Interviewer: An arginine on one of the target's strands stands out at this site, offering both a positive charge and a long side chain to lean against. The target is orotate phosphoribosyltransferase from Clostridium botulinum: MSNINVIDILKESDALLEGHFLLSSGRHSNRYCQCAKLLQCPQKAEKVISVIAEKLKEVDFNIIVGPAMGGVIVSYELARQTNKPGIFAERKEGVMCIRRGFEIKKGDKVIISEDVVTTGKSSLEVAKVIEEMGGEVVGIACIVDRRAEDIKTNYPIYSACKLEIETYEKDNCELCKKNIPFVKPGSREQK

The starting design is a 93-residue minibinder: LSFEDYEEAYDLYRMALADLLEVRRLLNETPEEKVSKSYFQAIDENMESAFQYIEQTKDIVGPENEMVRYAEAFMEYLRQRIAAKERRYRRRQ

This is the structural model for those sequences.
Amino acid sequence: MSNINVIDILKESDALLEGHFLLSSGRHSNRYCQCAKLLQCPQKAEKVISVIAEKLKEVDFNIIVGPAMGGVIVSYELARQTNKPGIFAERKEGVMCIRRGFEIKKGDKVIISEDVVTTGKSSLEVAKVIEEMGGEVVGIACIVDRRAEDIKTNYPIYSACKLEIETYEKDNCELCKKNIPFVKPGSREQK
Amino acid sequence: LSFEDYEEAYDLYRMALADLLEVRRLLNETPEEKVSKSYFQAIDENMESAFQYIEQTKDIVGPENEMVRYAEAFMEYLRQRIAAKERRYRRRQ
């Protein structure tokens, strides 16, 4: 258990790709991360999420909330491994909310579950909702933490792995200079 | 195309526009001294989110629908702005 190689599992599942990628912003990158590819395989997801569950052993929490869509499966599997309830948040008319009759009770200690943390935008939105309902966010759990080094959050991050992803402007890209062709990841037109 | 399908597409389109408007806000309102790797990471994140919402909208209403055409043109405009901002940032480094 302590020797789980998360990066290898991410690569095996095609959740982590290395190469030359065109981002939706027009910028380029050397890696692309899509955790949905991991999460479609429950056995691999179980192994990766167990790294997070181990880090949570000493954390006092009683419920997990995952923002849709990326956090939902992580919420369920992390809840299963920690023997806690796992629920999700979703957008209704653009607004992050907890629906379906799910509850956050005053004094609940909440772990937010994500697939990938980049800036923490979705996590902060969910944290606001939880706090307005009287809950306390005690941490953010994620498969991949890819924050730039100058991004700080108000909450501890419990990740299965940290990834460094190099990004380039299109007119000054080291991979272009090496004549490595790029692909547009996440397109529905991929093979 | 049912009334409910159109409402779903419109909701997805609104979410795409919200992401694109946030990118425009970042481009317009961030002081030059606050431009950093995390600034471009936020731009990348919002542009990817918008792209996914536009693709889902397109799945419902097709590529020639006015919502899709407008959103894709807006994305392209923003890509040009992002590239220009990045060149300015590089020259100041």

Designer: That is the target's Arg27, which faces the binder's second and third helices. Every structure and outcome here comes from computation, with nothing measured in an assay.

Interviewer: Is predicted binding worse or better with N46R, Y53N and R79Y together?

Designer: Far worse. On binder helix 2, Asn46 hydrogen-bonds to the target's Lys121, where arginine puts like charges together. Position 53 loses a faint contact with target Arg91. On helix 3, Tyr79 stays against target Ser25 but lacks arginine's hydrogen bond to the Ser24 backbone. Repulsion is plausible, though no replacement is isolated.

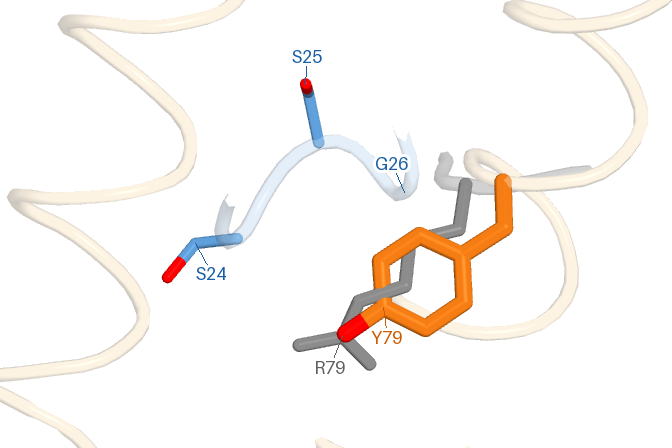
R79Y beside target Ser24, Ser25 and Gly26, with the old side chain gray, the new one orange and target residues blue. These views use one predicted model apiece and draw its polar contacts as dashes; the text counts only contacts that most of the models share.

Interviewer: Up, down or flat: what does M47Y do to predicted binding?

Designer: Sharply down. Met47, on helix 2, rests against the target's Ser24 and Ser25. With tyrosine, the binder has no reliable placement. A rigid ring may not fit where flexible methionine does.

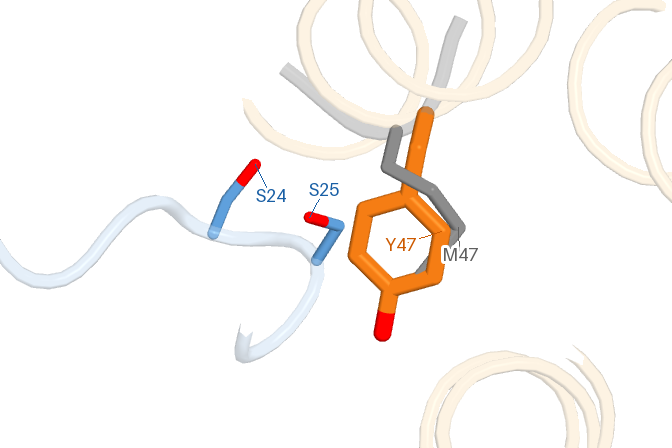
M47Y with target Ser24 and Ser25.

Interviewer: Where does E48Q land relative to the working design?

Designer: Below it, in the prediction. Glutamine keeps this helix 2 position's hydrogen bond to target Ser24 but loses the salt bridge to Lys184. The charge seems useful, and a new bridge from binder Glu55 to target Arg188 doesn't compensate.

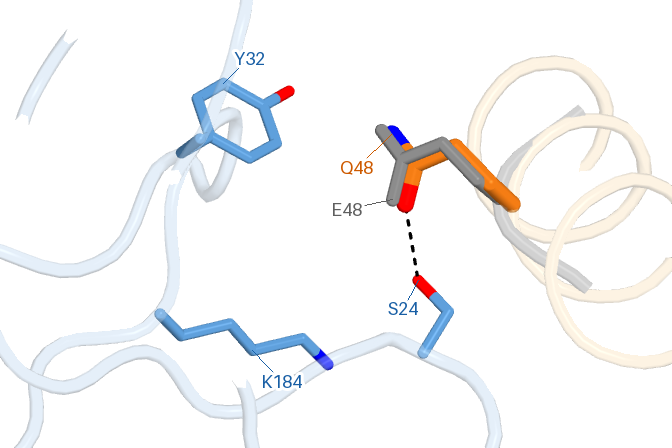
E48Q with target Ser24, Tyr32 and Lys184.

Interviewer: Can I order K37L without worrying about losing binding?

Designer: Predicted binding holds steady. Lys37, on helix 2, only grazes the target's Ala148 and Glu149, and leucine likewise grazes Ala148 and Asp150. Little seems at stake here, and the starting sequence remains the working design.

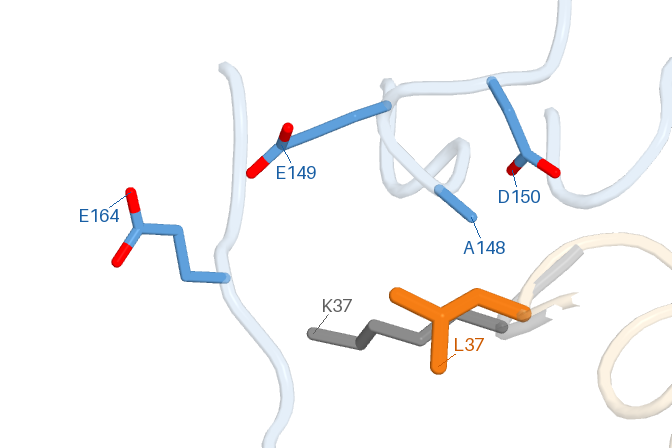
K37L with target Ala148, Glu149, Asp150 and Glu164.

Interviewer: Is binding expected to be worse or better with Q56K?

Designer: Far worse. Gln56, on helix 2, just brushes target Arg188. Lysine finds no lasting contact, and the binder shifts. Repulsion from Arg188 is possible, but so faint a contact hardly explains the size of the drop.

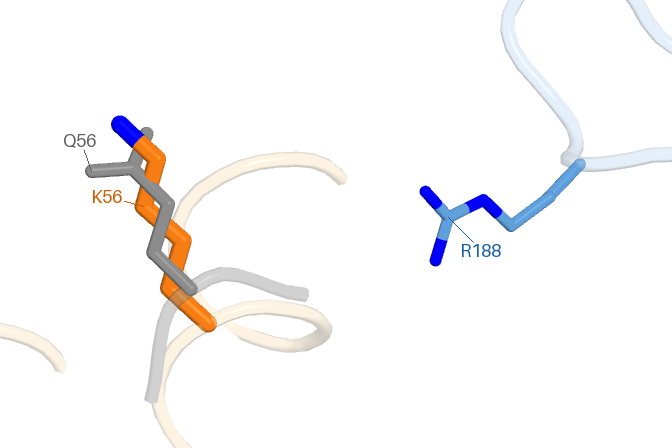
Q56K with target Arg188.

Interviewer: Up, down or flat for S36K with N46D?

Designer: Up, by prediction, and this becomes the working design. In the loop before helix 2, Lys36 lies against target Asp150, which serine hardly reached. Asp46 turns the hydrogen bond with target Lys121 into a salt bridge. Binder Met15 also settles against target Gly94. Both replacements complement nearby charges, so the credit can't be divided.

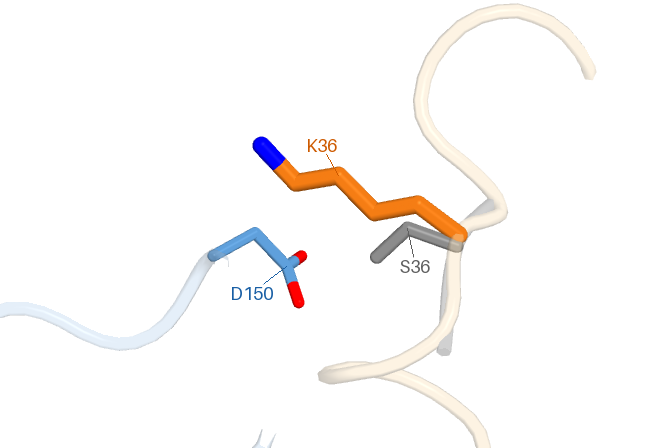
S36K with target Asp150.

Interviewer: Where does E22P with S38T land?

Designer: Far below the working design, as modelled. Glu22 has no regular target contact, but proline could disrupt helix 1. Ser38, on helix 2, hydrogen-bonds to target Asp150 through side chain and backbone and nestles against Ile151, where threonine's extra methyl might crowd. The variant has no dependable pose, and either replacement could be responsible.

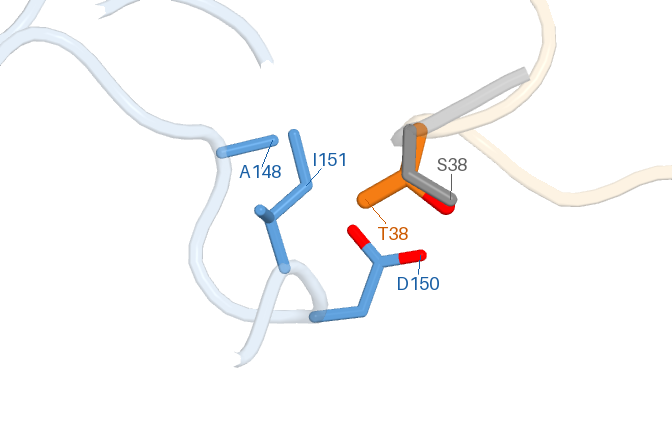
S38T, laid onto the earlier design's pose, with target Ala148, Asp150 and Ile151.

Interviewer: Could I order D44E, S49E and Q80R together without losing binding?

Designer: No, predicted binding drops. Asp44, on helix 2, hydrogen-bonds to target Ser25 and forms a salt bridge with Arg27. The longer glutamate engages Leu23, Ser24 and Ser25 and abandons Arg27, as do binder Phe40 and Ile82. Glu49, on the same helix, skims target Lys121, while position 80 on helix 3 stays clear of the target. Losing Arg27 is the likeliest cause, though it isn't isolated.

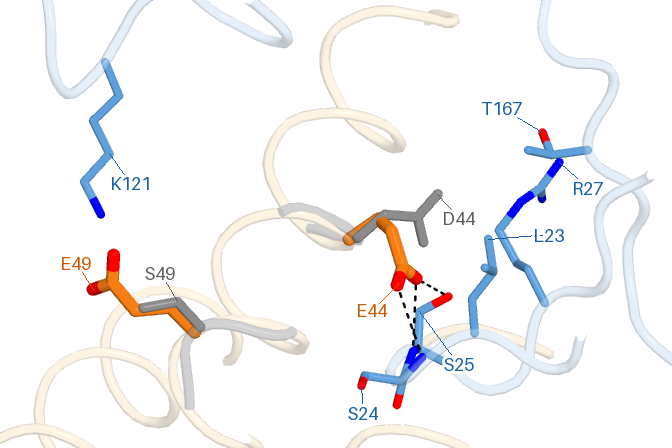
D44E and S49E with target Leu23, Ser24, Ser25, Arg27, Lys121 and Thr167.

Interviewer: Worse or better with M15T and D59Q?

Designer: Predicted binding is worse. On helix 1, Met15 reaches the target's Arg91 and Gly94, which the shorter threonine does not. On helix 2, neutral Gln59 gives up aspartate's salt bridge to target Arg188. Either loss could matter.

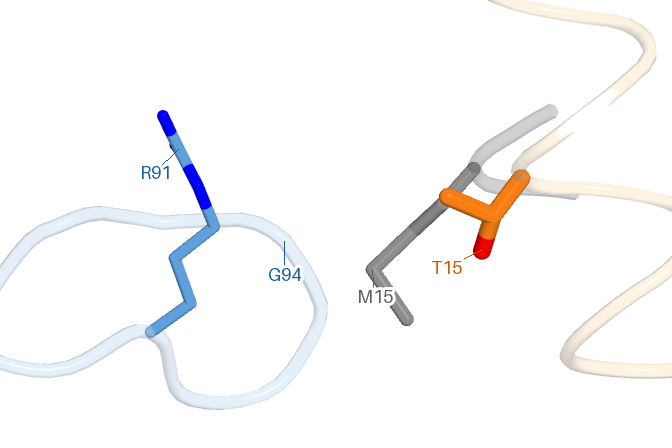
M15T with target Arg91 and Gly94.

Interviewer: Does Q41H send predicted binding up, down or nowhere?

Designer: Down. Gln41, on helix 2, fits against the target's Thr118, Arg147 and Ala148 and hydrogen-bonds to the backbone of Arg146 and Ala148. Histidine retains contact with Ala148 and bonds to Thr167 instead. Binder Met15 also leaves Gly94, and Glu45 stops pressing on Thr119. A flexible amide apparently suits this backbone better than a ring.

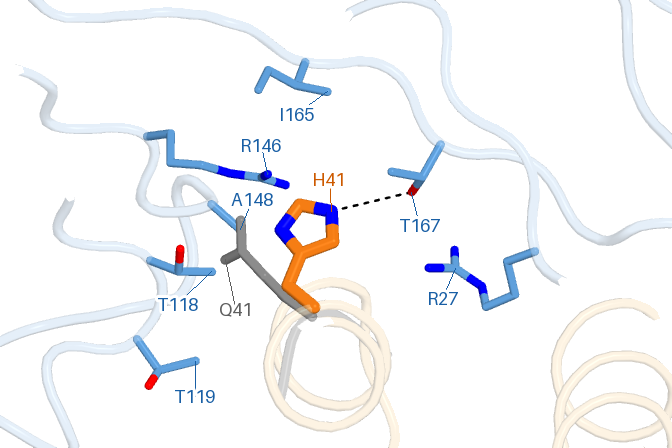
Q41H with target Arg27, Thr118, Thr119, Arg146, Ala148, Ile165 and Thr167.

Interviewer: How does K36H with K37Q compare with the working design?

Designer: It is predicted to fall below. His36 scarcely reaches target Asp150. Lys37 by now has a salt bridge to target Glu149, which glutamine forfeits, and binder Glu45 slips off Thr118. Removing both lysines probably suits this acidic loop poorly, although leucine at 37 was tolerated before that bridge appeared.

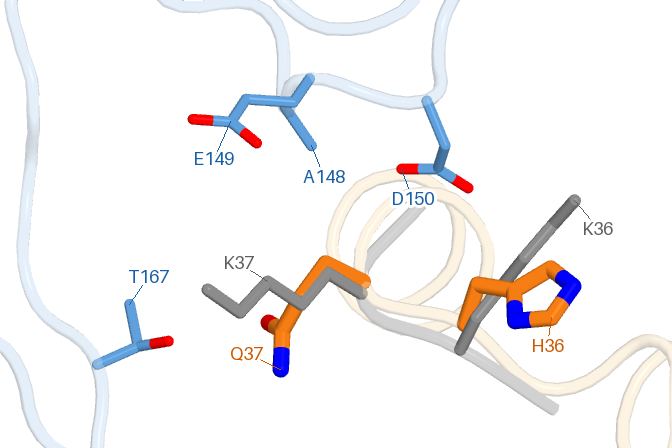
K36H and K37Q with target Ala148, Glu149, Asp150 and Thr167.

Interviewer: Can I order R79I without worrying about binding?

Designer: Yes, binding is expected to improve, and it joins the working design. Isoleucine gives up the hydrogen bond to target Ser24 but fits against Ser25, Gly26 and Lys170. Binder Met75 and Ala83 gain contact with Ser24 and Lys170 respectively. This seems to outweigh Met15 leaving Gly94, and binder Arg90 losing its bridge to Glu169 and nearing Arg27. A compact hydrophobic side chain may let helix 3 sit more snugly.

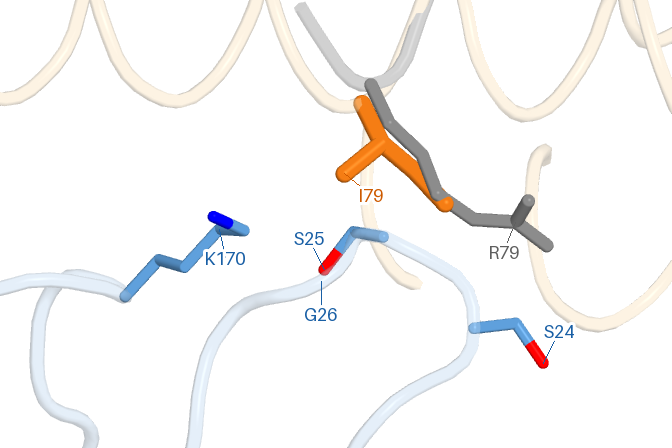
R79I with target Ser24, Ser25, Gly26 and Lys170.

Interviewer: Worse or better with Q52E, E86G and R90H?

Designer: Better in the prediction, so all three are carried forward. On helix 3, His90 hydrogen-bonds to target Asn172, whereas arginine contacted Thr167 and Glu169 and sat near the like-charged Arg27. Gly86 surrenders a salt bridge to Arg27, and position 52 on helix 2 loses a faint touch on target Gly186. Met15 regains Gly94, while Ile79 keeps only Ser25. Relieved repulsion may help, but the contacts don't fully explain the gain.

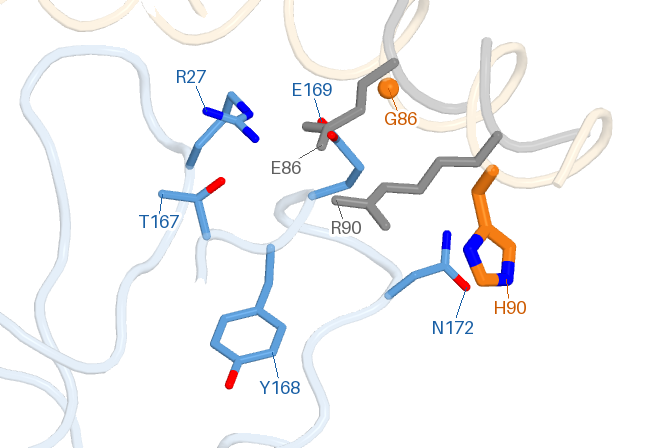
E86G and R90H with target Arg27, Thr167, Tyr168, Glu169 and Asn172.

Interviewer: Up, down or flat with D44Y?

Designer: Predicted binding goes far down. Tyrosine still touches target Ser25 and hydrogen-bonds to Arg27, but cannot form a salt bridge. Despite new contacts elsewhere, binder Phe40 leaves Arg27, Glu45 leaves Thr118, and Glu48 loses its bond to Ser24. Together with the glutamate design, this suggests that both charge and short length matter.

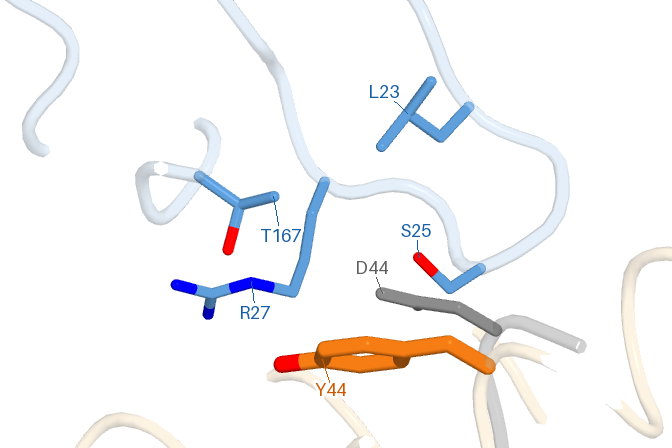
D44Y with target Leu23, Ser25, Arg27 and Thr167.

Interviewer: Where does S38T with R87Y land?

Designer: Far below the working design, with no trustworthy pose predicted. Ser38 normally holds target Asp150 and Ile151, and Arg87 on helix 3 has a salt bridge to target Asp171 that tyrosine cannot make. Both designs containing Thr38 lose their pose, which casts suspicion on it, though it never appears alone.

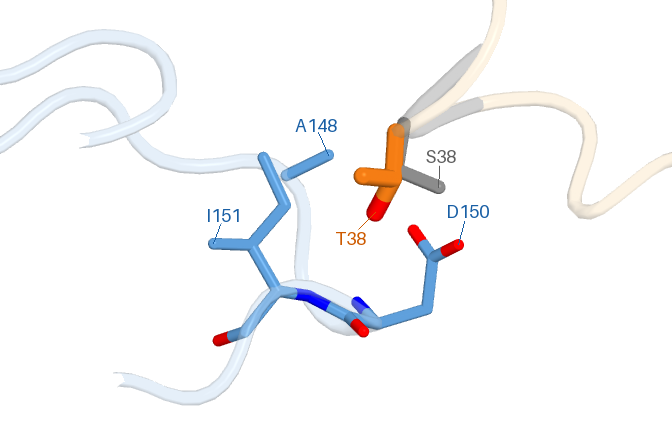
S38T, laid onto the earlier design's pose, with target Ala148, Asp150 and Ile151.

Interviewer: Which design is best overall?

Designer: The one carrying S36K, N46D, Q52E, R79I, E86G and R90H, predicted to bind far better than the start, with a confidently modelled interface: LSFEDYEEAYDLYRMALADLLEVRRLLNETPEEKVKKSYFQAIDEDMESAFEYIEQTKDIVGPENEMVRYAEAFMEYLIQRIAAKGRRYHRRQ

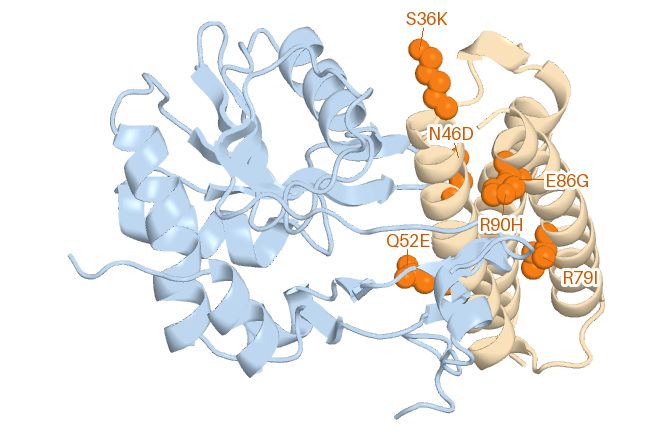
The whole final complex, with the target pale blue, the binder pale orange and side chains that differ from the start as orange spheres.

Interviewer: What does this target want from a binder?

Designer: The predictions favor a helix 2 core with short, acidic Asp44 at the target's Arg27, Gln41's amide against the loop around Arg147, flexible Met47 over Ser24 and Ser25, and probably small Ser38 at Asp150. Compact, hydrophobic Ile79 suits Ser25. Glu48 is favored over glutamine, though its bridge to Lys184 is absent from the final model.

Around that core, with evidence mostly from combined replacements, they favor opposite charges: binder Asp46 at Lys121, Asp59 at Arg188, Lys36 and Lys37 at the acidic loop, and Arg87 at Asp171. They disfavor rings at binder positions 41, 44 and 47, lysine at 56, and probably threonine at 38 or a positive charge facing the target's Lys121.